# Mutating a nanobody against a YwqK family antitoxin

The target is a toxin-antitoxin system YwqK family antitoxin from Flavobacteriales, possibly just one domain of it.

Target sequence: MSIFSYNSNHKIITALLVVGWAVFHFVGNKDAERTFENGQVRSRGGTLNAKNHGLWIWYHTNGTKKMQGRFENGKRQGVWTSWNSKGIKILECTYIDDRLEGEYITWDNSGERQKTVVYKNDKEIH

Starting nanobody, numbered sequentially along the chain: QVQLVESGGGLVQAGGSLRLSCAASGSTISTYNMGWYRQAPGKQREVVATSTSDGSTNYADSVKGRFTISRDNDKNTVDLQMNNLKPEDTADYYCRAQPFHMPDGDFEYWGQGTQVTVSS

Modelled complex:
Amino acid sequence: MSIFSYNSNHKIITALLVVGWAVFHFVGNKDAERTFENGQVRSRGGTLNAKNHGLWIWYHTNGTKKMQGRFENGKRQGVWTSWNSKGIKILECTYIDDRLEGEYITWDNSGERQKTVVYKNDKEIH
Amino acid sequence: QVQLVESGGGLVQAGGSLRLSCAASGSTISTYNMGWYRQAPGKQREVVATSTSDGSTNYADSVKGRFTISRDNDKNTVDLQMNNLKPEDTADYYCRAQPFHMPDGDFEYWGQGTQVTVSS
């Protein structure tokens, strides 16, 4: 899997002029872009006090959205959505303080609803 | 974000047993895929055992029948019971956490590792 690609963050940060621009515009926050080896954007999002914070977006190698959701104090918060590389929604769920709450919905790669599981405080309740 | 601290490593003679423990903090592990990995000197890090959030477990062929991964969501721990240890099990052992359904490689969290040395 992609363990080794994750370990290159310092080179990405030092090579991107966007890092300097982002720091200038987000006083007290640090925004970062991570890229695939070919330079295409892999993910975008910010941090506050060294914890993920705000809207985060991940991309497939073809540039379409892969996943999106918000963090507060490093914890997932609100609706989180994933799409396949054809732009079809395949996952939707809700977190409260990094715990699953409510419907956890999956669709297959053609967009047909596959499964719904209901969670309360991170526990499946059916 | 989750922080992981491994413990239980040490020196043991071949045929012996060790139990490694990974304590997680900052978040619950109930919706995380957890795993134990190891890295011997001069080799790449390899998977040893995984415990996915749905309760499934998987093991590397080299440790099947000897190692058991167990998860305790109440204590927020993931343990690796290692029996019948062999010198080739000598490595640094790492706990890994990845949120279920997140892109692999973007939100993986690692502990600092614990050293296991098996003497012959």

Every structure and every change in binding described here was computed, not measured.

## Round 1: S30A

S30A, in the nanobody's CDR1, was predicted to be damaging. The serine had rested against the target's D122 and formed a hydrogen bond with it. Alanine has no hydroxyl to offer that carboxylate, which may explain why the variant could not be placed reliably on the target. S30 stayed.

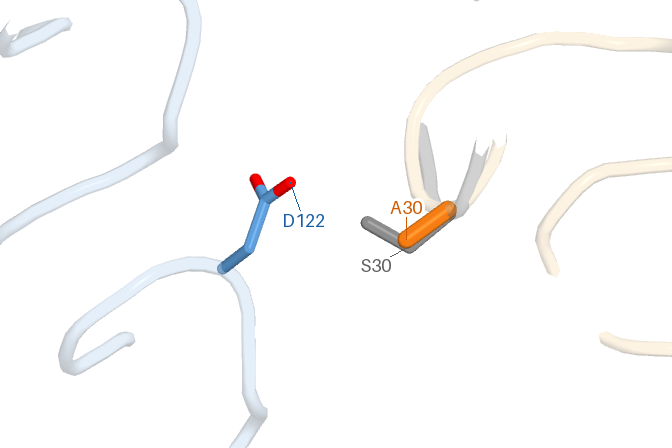
S30A near the target's D122, overlaid on the earlier pose, with the old side chain gray, the new one orange and target residues blue. Each close-up shows one of several predicted models, with close polar atoms joined by dashes; the description keeps to bonds found in a majority of the models.

## Round 2: D104N

With D104N in CDR3, predicted binding was essentially unchanged. Neither aspartate nor asparagine made a lasting contact with the target, so the charge seemed to matter little in this design. The nanobody's D106 gained a salt bridge to the target's R34, without a net benefit, and the mutation was not kept.

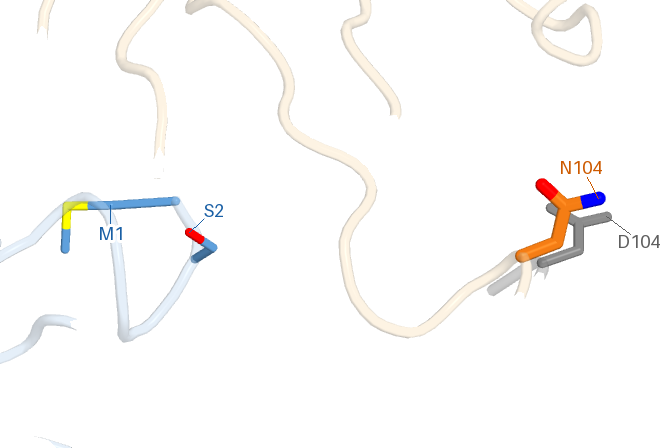
D104N, shown with the target's M1 and S2.

## Round 3: H101W

H101W was expected to reduce affinity. This CDR3 histidine had nestled against the target's L91 and Y104, whereas the tryptophan variant had no dependable binding mode. The larger double ring may have been too bulky for the space, and the histidine was retained.

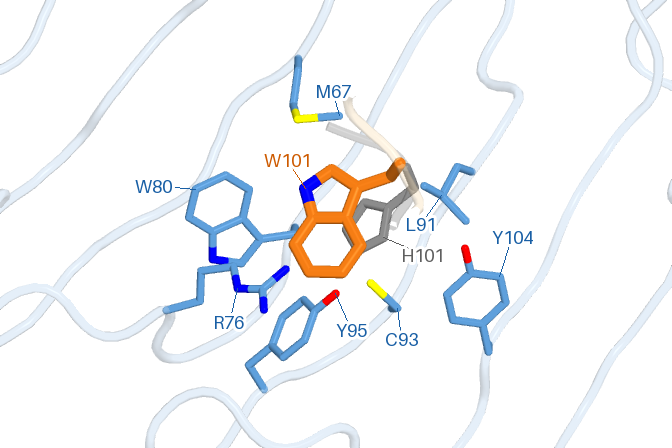
H101W overlaid on the earlier pose, among target residues including L91, Y95 and Y104.

## Round 4: F107P

Predicted binding was reduced by F107P. The CDR3 phenylalanine had lain against the target's N52, W56, W58 and F71, a largely aromatic patch well suited to a flat, nonpolar ring. Proline offers much less surface and constrains the backbone, and either could explain why the complex became uncertain. F107 stayed.

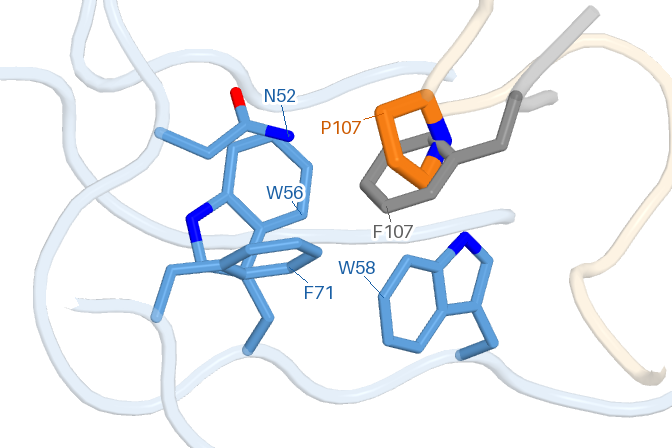
F107P beside the target's N52, W56, W58 and F71.

## Round 5: F100S

F100S, also in CDR3, was predicted to be advantageous. Phenylalanine had leaned on the target's Y104. With serine that contact disappeared, and the backbone at position 100 hydrogen-bonded to the target's R76 instead. Removing the ring perhaps let the loop settle into a better position. This variant became the best design so far.

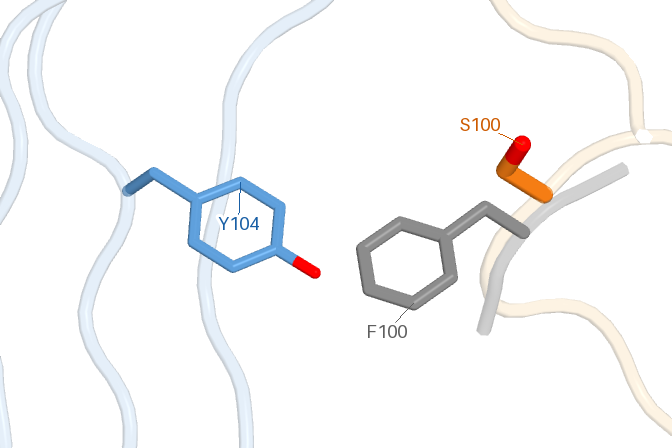
F100S, shown with the target's Y104.

## Round 6: P99T

P99T was expected to reduce affinity sharply, and it was dropped. The CDR3 proline had only grazed the target's R76, so direct contacts did not explain why the variant lacked a convincing placement. Proline restricts backbone rotation, and it may have been holding the neighboring residues in shape for binding.

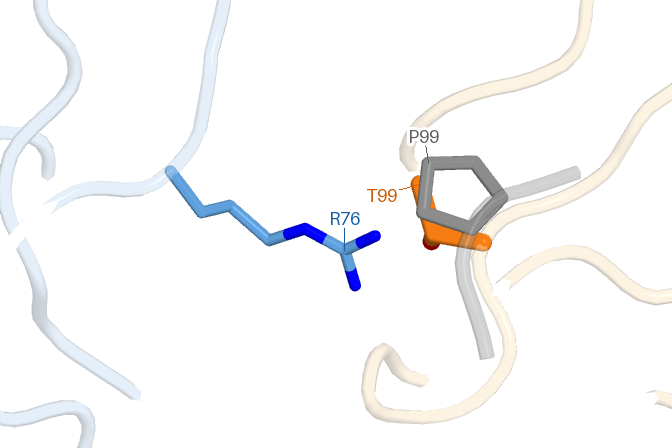
P99T overlaid on the earlier pose, near the target's R76.

## Round 7: S27R

S27R in CDR1 was predicted to be highly damaging. Serine had hydrogen-bonded to the target's D98. Arginine might seem a natural partner for an aspartate, but no reliable complex emerged. Its long, positive side chain may have fitted poorly so close to the target's K75 and R76. The serine was kept.

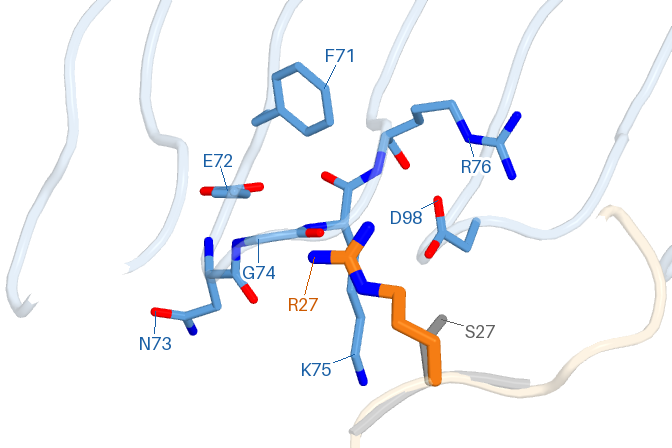
S27R overlaid on the earlier pose, with target residues including K75, R76 and D98.

## Round 8: H101P + M102F + P103I

Predicted binding was greatly reduced by H101P + M102F + P103I, which rewrote the middle of CDR3. H101 had touched and hydrogen-bonded to the target's Y104, M102 had sat against its W58, M67 and W80, and P103 had met its W58 and M67.

The variant's position on the target was unresolved. Shifting a proline along the loop while changing these side chains could have disturbed both shape and fit, but no single mutation could be blamed. None was kept.

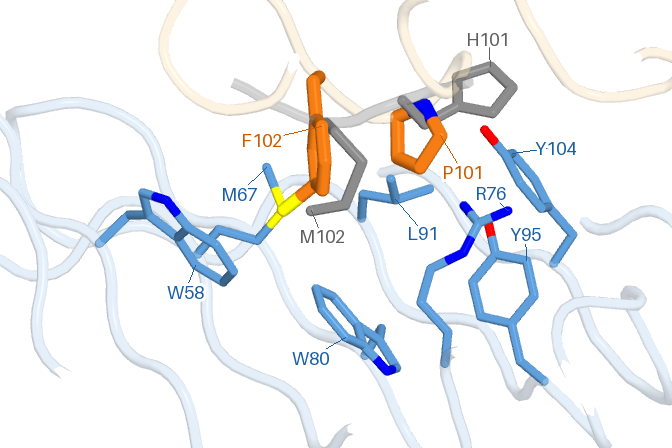
H101P and M102F among target residues including W58, M67, W80 and Y104.

## Round 9: M102I

M102I was expected to enhance affinity. Isoleucine preserved methionine's contacts with the target's W58 and W80, although both it and the nanobody's P103 lost touch with the target's M67. Next door, H101 gained a hydrogen bond to the target's Y95.

A shorter, branched side chain may have steadied the loop while still giving the tryptophans a nonpolar partner. I102 joined S100 in the best design so far.

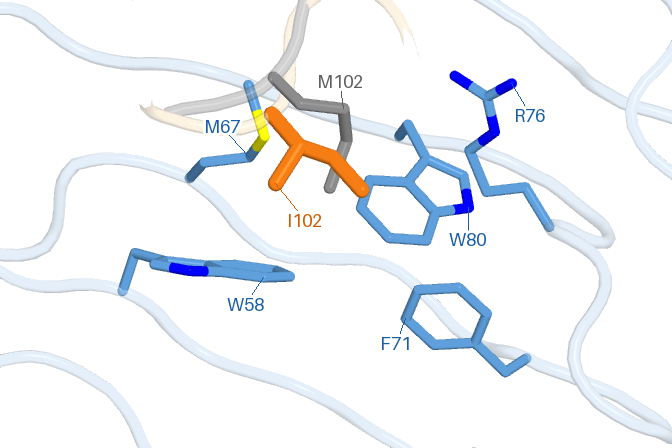
M102I with target residues including W58, M67 and W80.

## Round 10: S100R + H101G + D106G

The CDR3 combination S100R + H101G + D106G was predicted to be severely damaging. The backbone of S100 had bonded to the target's R76. H101 had contacted the target's L91, Y95 and Y104, while D106 had made salt bridges to its R34 and R42 and a hydrogen bond to its W58.

The glycines removed those side chains and probably loosened the loop, and the arginine brought positive charge near R76. Any of these could have left the binding mode uncertain, and the set was discarded.

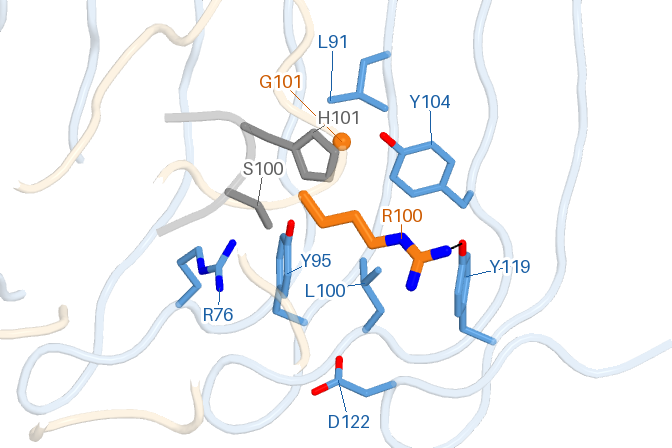
S100R and H101G with target residues including R76, L91, Y95 and Y104.

## Round 11: S27T + S100A + F107W

With S27T + S100A + F107W, predicted binding was much reduced. T27 still hydrogen-bonded to the target's D98, and A100 kept the backbone bond to its R76. W107, however, touched only the target's N52, losing W56, W58 and F71. The nanobody's framework residue Q1 also let go of the target's K51 and G74.

New hydrogen bonds, from T28 to the target's D122 and from the D106 backbone to its R34, did not compensate. A poor fit of tryptophan in the aromatic patch was the likeliest cause, though it was not tested alone. All three were dropped.

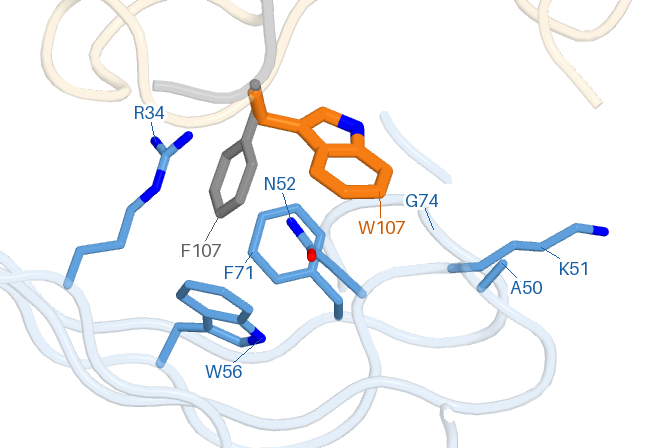
F107W with target residues including K51, N52, W56 and F71.

## Round 12: T28S + S100I + D106E

Predicted binding was greatly improved by T28S + S100I + D106E. In CDR1, T28 had rested on the target's R99, while S28 only brushed its D122. I100 maintained the backbone bond to R76. E106 gave up the salt bridge to the target's R42 but kept the one to R34, lay against that arginine, and hydrogen-bonded to S43 as well as W58.

Elsewhere, the nanobody's H101 and P103 gained contact with the target's M67, and its D104 formed a salt bridge with K66. Glutamate's extra reach may have helped seat CDR3, but the credit could not be divided among the mutations. All three entered the best design so far.

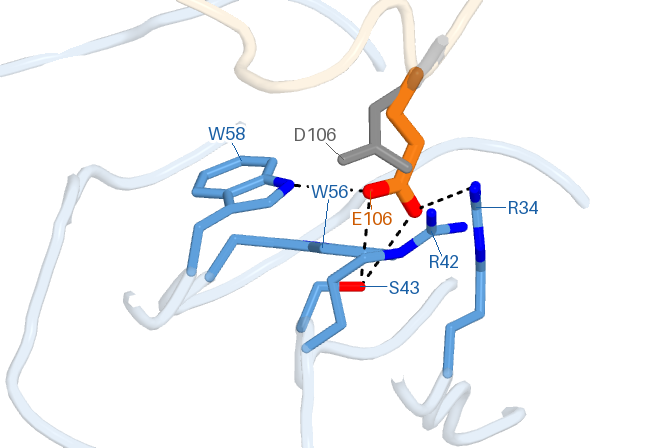
D106E with target residues including R34, R42, S43 and W58.

## Round 13: E106Q

E106Q was predicted to be advantageous. Glutamine still lay against the target's R34 and hydrogen-bonded to its S43 and W58, while a hydrogen bond replaced the salt bridge to R34.

Reach and hydrogen bonding therefore seemed more important here than charge. An amide can both donate and accept hydrogen bonds, and it costs less to shield from water than a carboxylate. Q106 was carried forward.

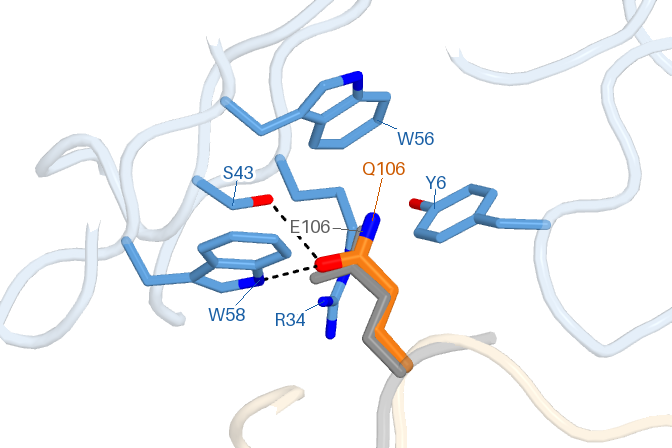
E106Q with target residues including R34, S43 and W58.

## Round 14: S28R + S30Y + P99T

S28R + S30Y + P99T was expected to reduce affinity substantially. S28 had only skimmed the target's R99 and D122, S30 had hydrogen-bonded to D122, and the nanobody's P99 had lightly met R76. The variant could not be positioned with any certainty. P99T had already been highly damaging alone in the predictions, so little could be concluded about the bulkier CDR1 residues. The set was rejected.

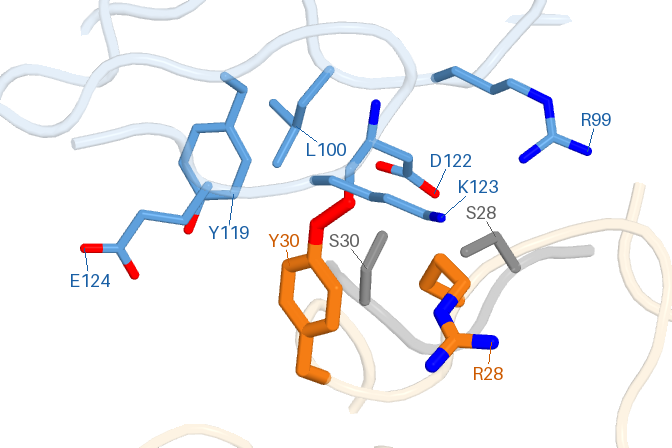
S30Y and S28R with target residues including R99, D122 and K123.

## Round 15: I100L

Predicted binding was sharply reduced by I100L. The backbone bond to the target's R76 survived, but the nanobody's D104, which by now lay against the target's R42 and formed salt bridges with R42 and K66, lost all of those contacts.

Leucine branches one carbon farther from the backbone than isoleucine, which may have shifted the loop. The contacts at position 100 itself did not explain the result, and isoleucine stayed.

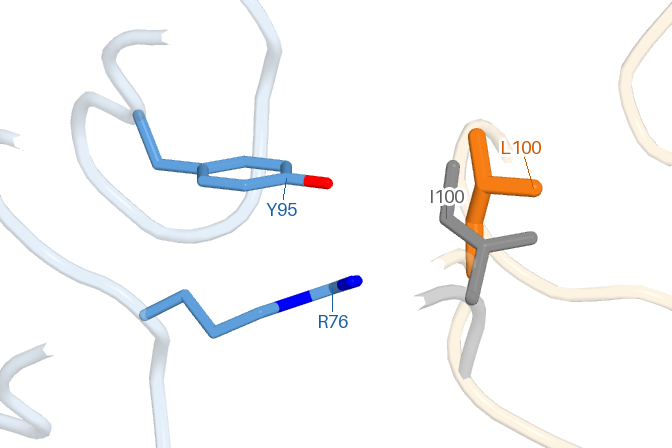
I100L beside the target's R76 and Y95.

## What this target wants

The best design overall came from round 13. It carried T28S + F100I + M102I + D106Q relative to the start, with greatly improved predicted binding and a confidently modelled interface.

Final nanobody: QVQLVESGGGLVQAGGSLRLSCAASGSSISTYNMGWYRQAPGKQREVVATSTSDGSTNYADSVKGRFTISRDNDKNTVDLQMNNLKPEDTADYYCRAQPIHIPDGQFEYWGQGTQVTVSS

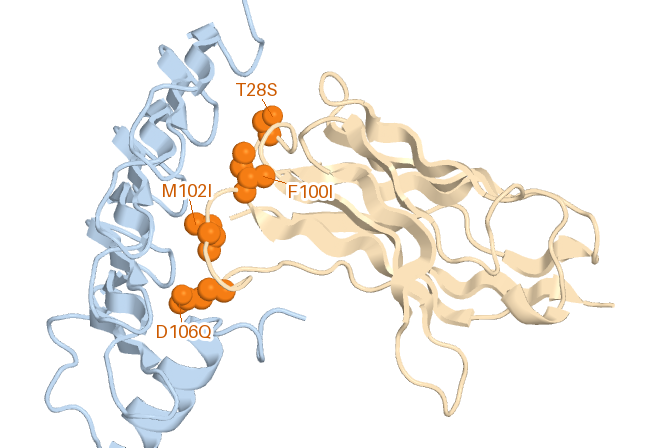
The final complex, with the target pale blue, the nanobody pale orange and side chains that differ from the start as orange spheres.

The predictions favor a CDR3 that fits the target's aromatic and nonpolar strand residues closely. That means phenylalanine at 107 against W56, W58 and F71, isoleucine at 102 against W58 and W80, and P103 beside M67. Histidine at 101 suits a site offering both nonpolar contact and hydrogen bonds to the target's Y95 and Y104. The nanobody's P99 and I100 appear to support this arrangement, with the backbone at 100 bonding to R76.

Around that core, the predictions favor polar partners: glutamine at 106 for the target's R34, S43 and W58, and small hydroxyl residues at 27 and 30 for its D98 and D122. The nanobody's D104 seemed dispensable early on but ended up paired with R42 and K66. T31, Y32 and the framework's Q1 and D74 also contact the target, but were never varied.

The predictions argue against arginine at 27, alanine at 30, threonine at 99, leucine at 100, tryptophan at 101 and proline at 107. Tryptophan at 107 and glycines in CDR3 also look unfavorable, although they were tried only alongside other mutations.